Scientist: Which surface of the target does this binder cover? The target is a GIY-YIG nuclease family protein from Chloroflexota: MSEYFCYIIECADGTLYTGITNDPGRRLREHELGRGARYTRSRRPLHLAYVEEQPNLKSAMARERAIKALSRERKLALISTQPMGEPAKIVSEETDDRISQNRMDR

The starting design is a 92-residue minibinder: ERSIKYHKLLYDAMVQLLTSKQGKMLTLIMMDIVINLFKRLLDAAKTEADREELTEVIRLAKFYKSEYEKAPSAKEVLKIVDKEFAKQKAKA

This is the structural model for those sequences.
């Protein structure tokens, strides 16, 4: 069960955090508990936005470096290749502007 | 007049995940990503109709994940997904 994963987390401020792990579920929980990284600790809540499998640690590390080097636009394009990735990221950027309208009287 | 646009998105996502070559663990992780995307869509929803559909779709997505956790194969869950989507099309 020694699989490796490269992942992207979307932070509450809309920024993207890239990492590697052998257990994405555990790692996300660590980040949410403030035990993952200083960067994500101050930017909770977090959403796992992207995951891909890698055959070994060397390959995962190389891929992590490649993803970190991508521009924000290119990271978002990568996220859009996941099921449902493209529609949801636009909506989350507009959530604060529209929440009150959803609760107005009819 | 009844929309099933989010049911169709869920259907397409589940078919993609359950027919992919990746292992069961990665598929389950991707199902969680899909569930969270629908939750974000619900948070941003602007109409009662969209909120109602998204609430149902989230419930279904969690159900499909639970069935996949216990099922012997992706084919068993695909049968359930096909059946549920057919019900929604009949209601549309």
């Amino acid at each position: 069960m020694s699989e490796y994963f490269c992942y992207i987390i979307e932070c509450a401020d809309g920024t993207l955090y890239t990492g590697i792990t052998n257990d994405p579920g555990r790692r996300l929980r660590e980040h949410e508990l403030g035990r993952g990284a200083r960067y994500t600790r101050s930017r909770r809540p977090l959403h796992l936005a992207y995951v891909e499998e890698q055959p070994n640690l060397k390959s995962a590390m190389a891929r992590e470096r490649a993803i970190k080097a991508l521009s924000r636009e290119r990271k978002l394009a990568l996220i859009s290749t996941q099921p449902m990735g493209e529609p949801a990221k636009i909506v989350s950027e507009e959530t604060d502007d529209r929440i009150s309208q959803n609760r107005m009287d009819r | 007049e009844r929309s099933i646009k989010y049911h169709k998105l869920l259907y397409d996502a589940m078919v993609q995940l359950l027919t992919s070559k990746q292992g069961k663990m990665l598929t389950l992780i991707m199902m969680d990503i899909v569930i969270n995307l629908f939750k974000r869509l619900l948070d941003a929803a602007k109409t009662e109709a969209d909120r109602e559909e998204l609430t149902e779709v989230i419930r279904l997505a969690k159900f499909y994940k639970s069935e996949y956790e216990k099922a012997p194969s992706a084919k068993e869950v695909l049968k359930i997904v096909d059946k549920e989507f057919a019900k929604q099309k009949a209601k549309a």

Colleague: It covers a largely hydrophobic patch on the target's strands, including Phe5, Leu48 and Val51, and a loop carrying Pro83 and Met84. The binder's first helix meets the loop, while its second reaches both loop and strands. All the structures and outcomes here are model predictions, untested by experiment.

Scientist: Does Leu26Asn in the binder weaken binding to the target?

Colleague: Yes, it is predicted to bind more weakly. Leu26, in the second helix, rests against target Phe5 and Val51, whereas the asparagine design has no reliable pose. A shorter, polar side chain probably suits that greasy patch poorly.

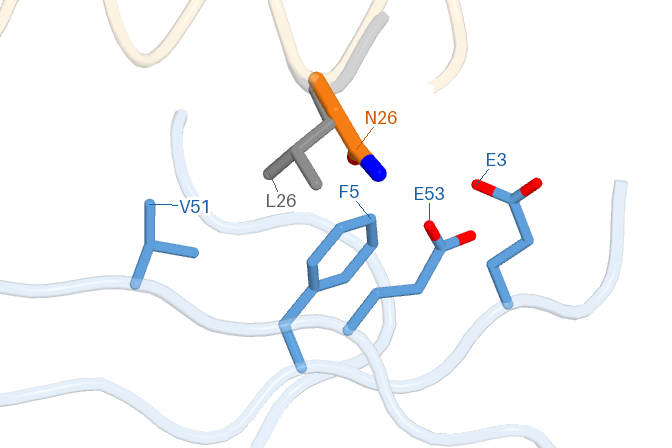
Leu26Asn overlaid on the parent pose near target Phe5, Val51 and Glu53, with the old side chain gray, the new one orange and target residues blue. In every panel, a dashed line is a polar contact in that particular model; only those that persist from model to model count as bonds in the text.

Scientist: What's the likely effect of Leu17Phe?

Colleague: Likely a loss in binding. Leu17, in the first helix, touches target Pro83, and with phenylalanine the binder's placement becomes uncertain. Both side chains are hydrophobic, so the ring's size or shape may be the difficulty.

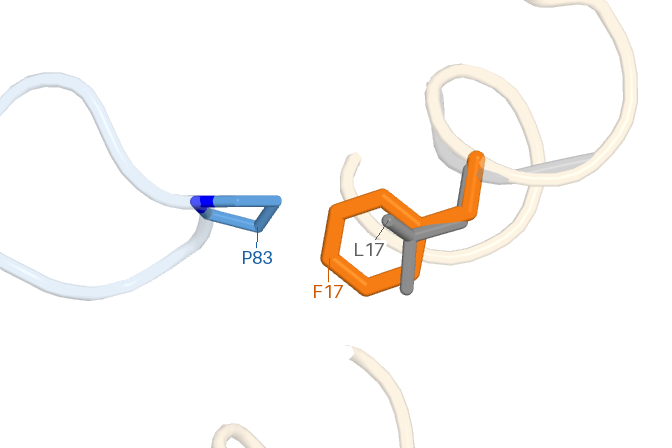
Leu17Phe overlaid on the parent pose beside target Pro83.

Scientist: Is the Met30Gln design worth pursuing for binding?

Colleague: Yes, it is predicted to bind far better, and it becomes the parent sequence. Met30, in the second helix, only grazes target Val51 and Gln82. Glutamine settles against Val51, and binder Ile29 gains contact with target Phe5. Its polar tip may suit this spot between strand and loop, letting the helix sit more snugly.

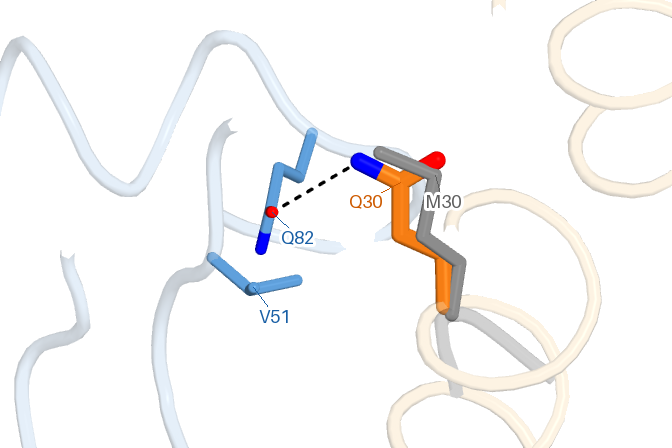
Met30Gln beside target Val51 and Gln82.

Scientist: Is Leu26Ser predicted to improve on that parent sequence?

Colleague: No, it is a large step backward. In this parent, Leu26 lies against target Phe5, Val51 and Glu53. Serine instead hydrogen-bonds to Glu53, and binder Gln30 bonds to the backbone of Val51, but binder Met25 loses Phe5. The new bonds apparently cannot repay the lost hydrophobic contact.

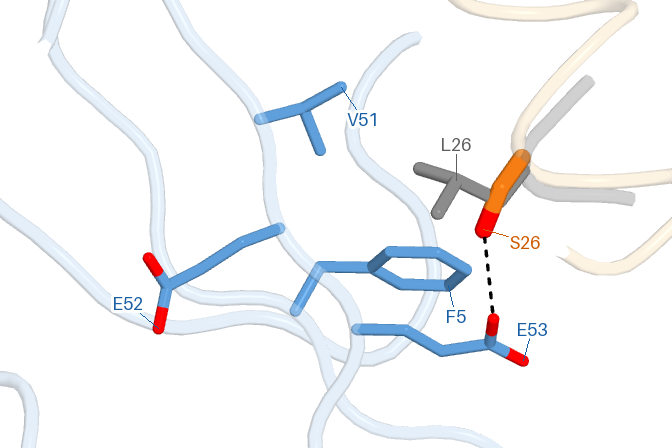
Leu26Ser beside target Phe5, Val51 and Glu53.

Scientist: True or false: Leu26Asp would cost the binder some of its binding.

Colleague: True, the predicted loss is large. Leucine's packing gives way to a complex with no dependable pose. Aspartate would bring a negative charge to a hydrophobic patch next to target Glu53, which plausibly adds repulsion to the cost of shedding water.

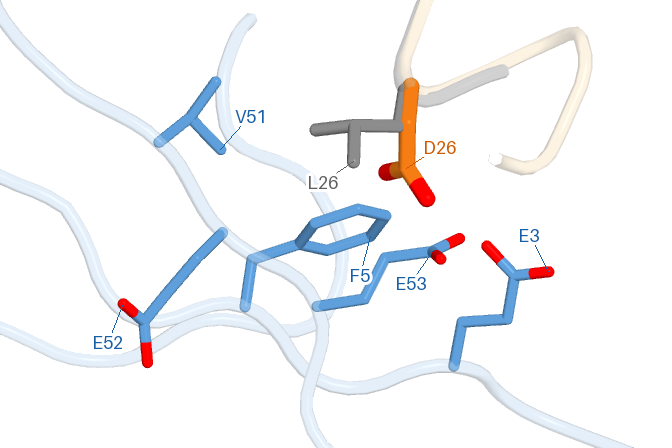
Leu26Asp overlaid on the parent pose near target Phe5, Val51 and Glu53.

Scientist: Does Leu37Phe make this a weaker binder?

Colleague: Yes, weaker in the prediction. Leu37, in the second helix, sits against target Met84. Phenylalanine keeps that contact, but the binder shifts. The ring may need more room, though the contacts alone don't explain the loss.

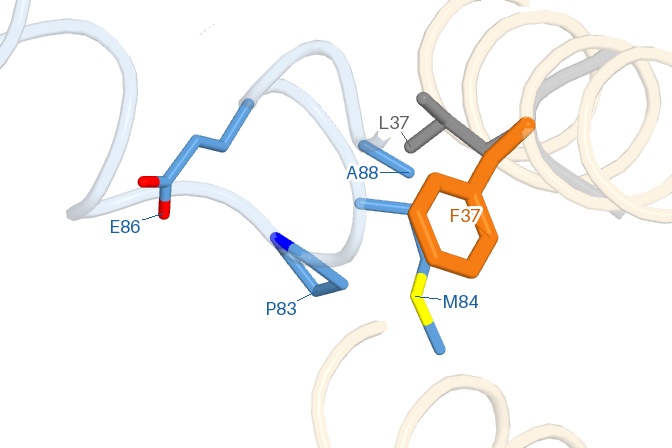
Leu37Phe beside target Pro83, Met84 and Ala88.

Scientist: What should we expect from Gln16Glu?

Colleague: Likely a loss in binding. Gln16, in the first helix, rests on target Pro83 and hydrogen-bonds to the backbone of target Thr81. Glutamate keeps the packing but loses the bond, presumably because it has no hydrogen to donate to a backbone carbonyl. Elsewhere, binder Tyr6 gains a hydrogen bond to target Glu94, while binder Asp50 comes near that same negative charge.

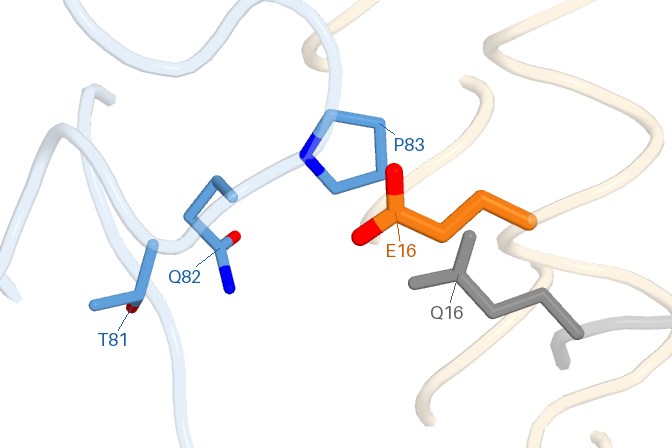
Gln16Glu beside target Thr81, Gln82 and Pro83.

Scientist: Is the Phe38Trp design worth pursuing?

Colleague: No, its computed binding is far worse. Phe38, in the second helix, contacts target Met84, whereas tryptophan meets target Pro87 in a shifted pose. Binder Ala13, Ile33 and Arg40 gain contacts with target Met84, Ala49 and Val91 respectively, but binder Ile29 loses target Phe5. The larger ring seems to push the interface into a poorer arrangement.

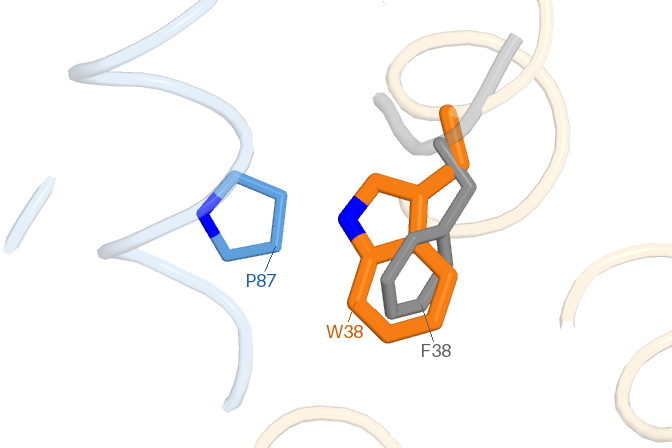
Phe38Trp near target Pro87, with the parent binder overlaid on the new pose.

Scientist: Would Asn36Phe be an improvement on the parent sequence?

Colleague: No, it is modelled as a big step backward. Asn36, in the second helix, has no lasting contact with the target. Phenylalanine reaches target His47, but binder Arg40 loses its own contact there, and binder Ile29 loses target Phe5. The ring may be competing for a surface that arginine already uses.

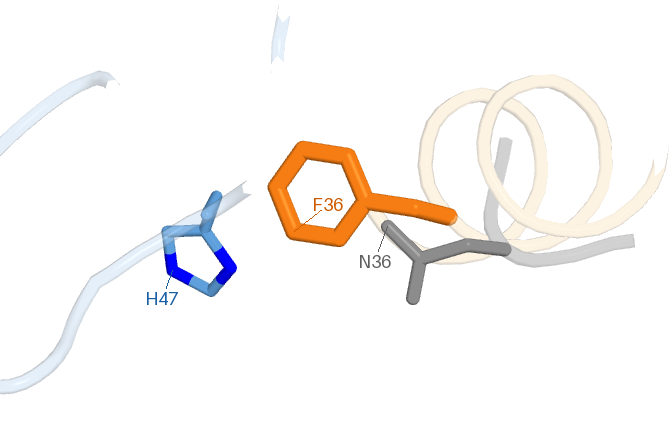
Asn36Phe beside target His47.

Scientist: True or false: Arg40Asp would give up some binding.

Colleague: True, a great deal of predicted binding is lost. Arg40, in the second helix, forms a salt bridge with target Glu10 and lies against target His47. The aspartate design cannot be placed with confidence. Its side chain is much shorter and oppositely charged, so it probably turns an attraction into a repulsion.

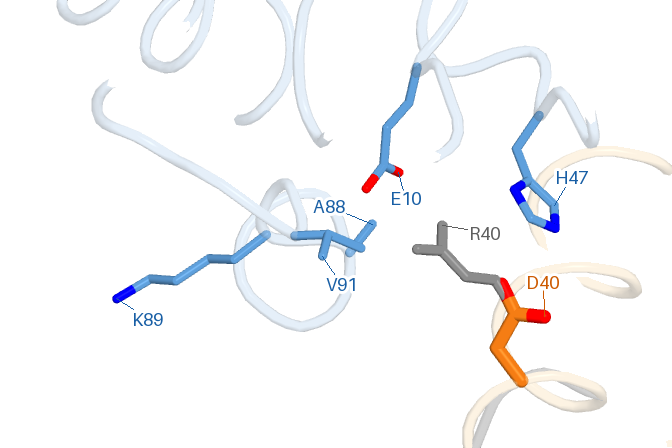
Arg40Asp overlaid on the parent pose near target Glu10, His47 and Val91.

Scientist: Does Gln30Tyr weaken binding?

Colleague: Yes, binding is expected to be far weaker. Gln30 fits against target Val51, while tyrosine leaves the pose in doubt. Since both glutamine and methionine fare better, this position may need a slim, flexible side chain.

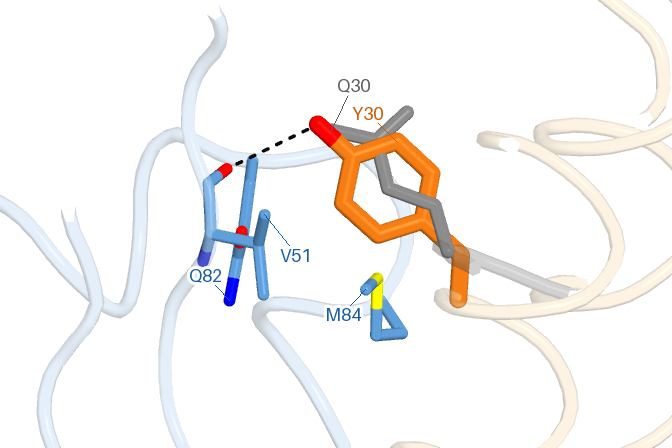
Gln30Tyr near target Val51, Gln82 and Met84.

Scientist: What's the likely effect of Gln16Lys?

Colleague: Likely no real change, so the parent sequence keeps glutamine. Lysine preserves both the contact with target Pro83 and the hydrogen bond to the backbone of target Thr81. Taken with the glutamate result, that suggests the position favors a hydrogen-bond donor on a long stem, whether neutral or positive.

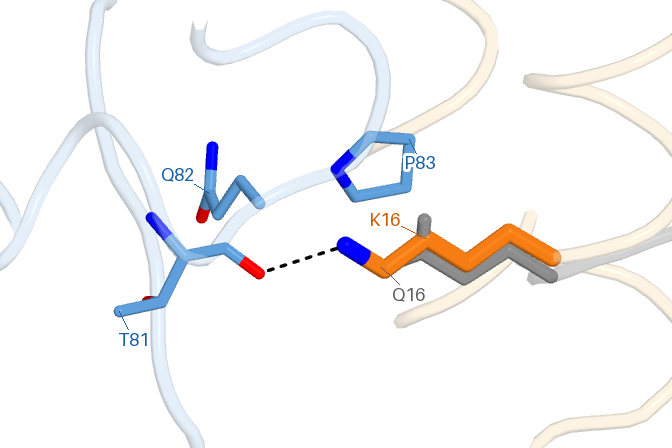
Gln16Lys beside target Thr81, Gln82 and Pro83.

Scientist: Is Leu26Gln worth pursuing for binding?

Colleague: No, it is predicted to bind worse. Glutamine trades leucine's packing for a hydrogen bond to the backbone of target Glu53, and the binder moves. Binder Gln30 and Ile33 pick up target Met84, with Ile33 also reaching target Tyr50, while binder Leu37 and Phe38 lose Met84. As with the other polar replacements, the likely cost is lost hydrophobic cover over target Phe5 and Val51.

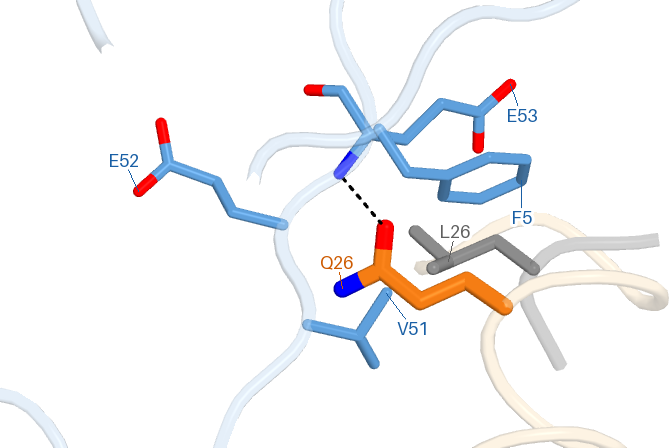
Leu26Gln beside target Phe5, Val51 and Glu53.

Scientist: Is Ile33Tyr predicted to improve on the parent sequence?

Colleague: No, it falls far behind. Ile33 sits midway along the second helix, against target Leu48, and no convincing pose emerges with tyrosine. A long ring with a polar tip probably cannot fit where the compact isoleucine meets the strand.

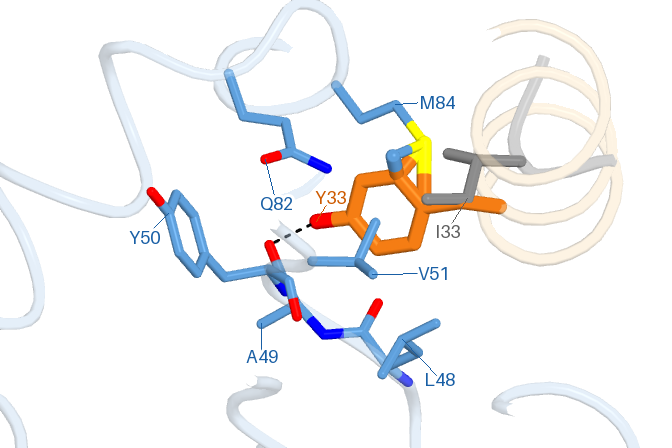
Ile33Tyr near target Leu48, Val51 and Met84.

Scientist: True or false: Phe38Tyr would cost some binding.

Colleague: True, and the computed loss is large. Tyrosine adds only a hydroxyl, yet the pose shifts and the ring moves from target Met84 to Pro87. Binder Gln30 gains Met84, but binder Ile29 loses target Phe5 and binder Arg40 loses target His47. The resemblance to tryptophan suggests little tolerance for a larger or more polar ring here.

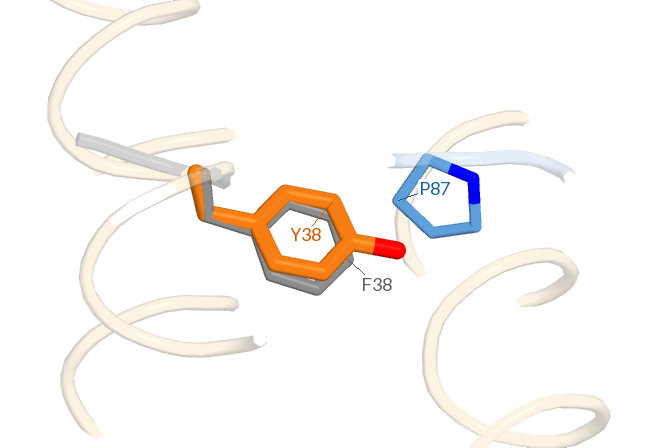
Phe38Tyr near target Pro87, with the parent binder overlaid on the new pose.

Scientist: Does Leu37Glu make this a weaker binder?

Colleague: Yes, far weaker by prediction. Leucine lies against target Met84, while the glutamate design has no trustworthy placement. Burying a charge against methionine is probably costly. Together with the phenylalanine result, this points to a need for a medium-sized hydrophobic side chain.

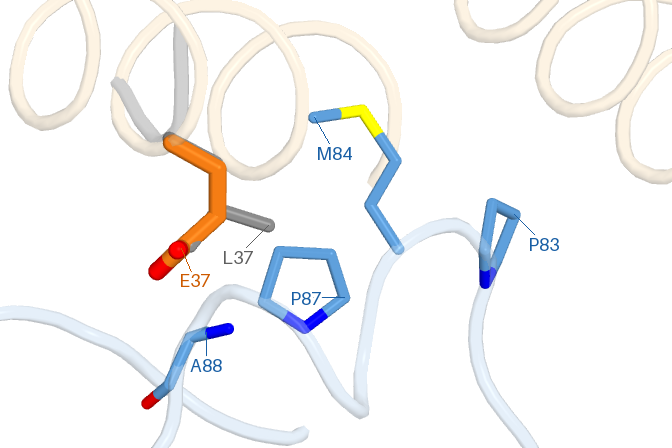
Leu37Glu overlaid on the parent pose near target Pro83, Met84 and Ala88.

Scientist: What is Ala13Ile likely to do?

Colleague: It likely causes a large loss in binding. Ala13, in the first helix, touches target Pro83 with a side chain that is only a methyl group. With isoleucine the pose is uncertain, perhaps because the branched side chain holds the helix away from the target's loop.

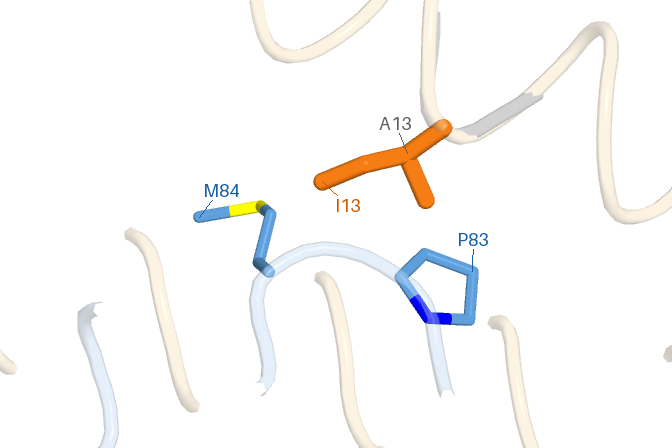
Ala13Ile overlaid on the parent pose near target Pro83 and Met84.

Scientist: Is the Gly23Ser design worth pursuing?

Colleague: Yes, it is predicted to bind better, and it becomes the parent sequence. Gly23, in the loop between the binder's first two helices, scarcely reaches target Glu53. Serine hydrogen-bonds to that glutamate through both its backbone and its side chain, and the pose shifts. These bonds plausibly fasten the edge of the interface while binder Leu26 keeps its packing nearby.

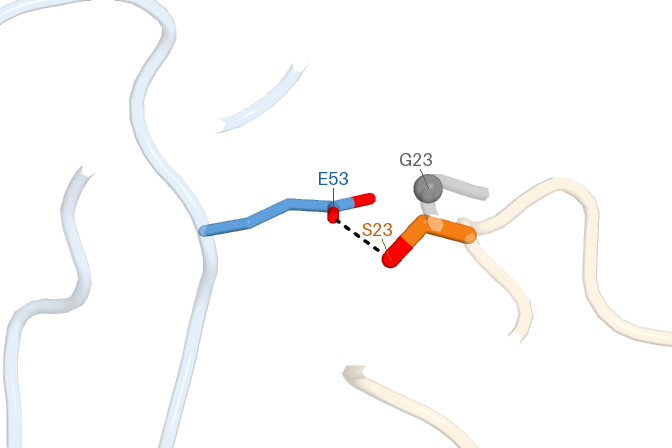
Gly23Ser beside target Glu53.

Scientist: Which design is best overall?

Colleague: The one carrying Gly23Ser/Met30Gln. It is predicted to bind far better than the starting design, with a confidently modelled interface. Its sequence is: ERSIKYHKLLYDAMVQLLTSKQSKMLTLIQMDIVINLFKRLLDAAKTEADREELTEVIRLAKFYKSEYEKAPSAKEVLKIVDKEFAKQKAKA

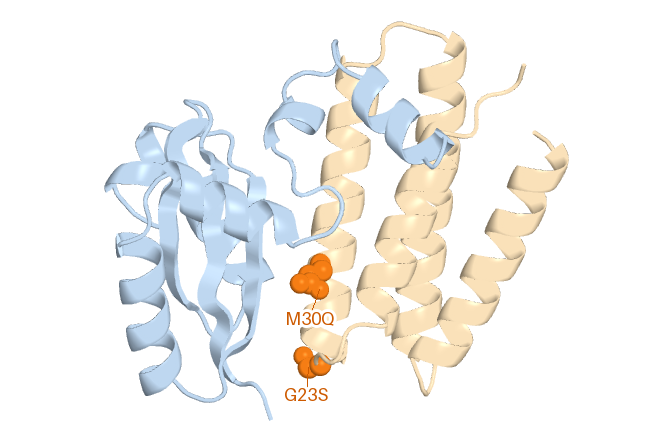
The whole final complex, with the target pale blue, the binder pale orange and the Gly23Ser/Met30Gln side chains as orange spheres.

Scientist: So what does this target want from a binder?

Colleague: The predictions favor a closely fitted hydrophobic face. Binder Met25, Leu26, Ile29 and Ile33 cover the strand patch of target Phe5, Leu48 and Val51. Binder Ala13 and Leu17 meet target Pro83, and binder Leu37 and Phe38 meet target Met84. Among the side chains compared, the preference is for leucine at 17, 26 and 37, isoleucine at 33, a small alanine at 13 and phenylalanine at 38.

Around that face, they favor particular polar residues on the binder: serine at 23 for target Glu53, glutamine at 30 against target Val51, a donor such as glutamine or lysine at 16 for the backbone of target Thr81, and arginine at 40 for target Glu10 and His47.

They argue against polar replacements at binder position 26, acidic side chains at 16, 26, 37 and 40, and extra bulk at 13, 17, 30, 33, 36, 37 and 38. A new contact appears most useful when the existing packing survives alongside it.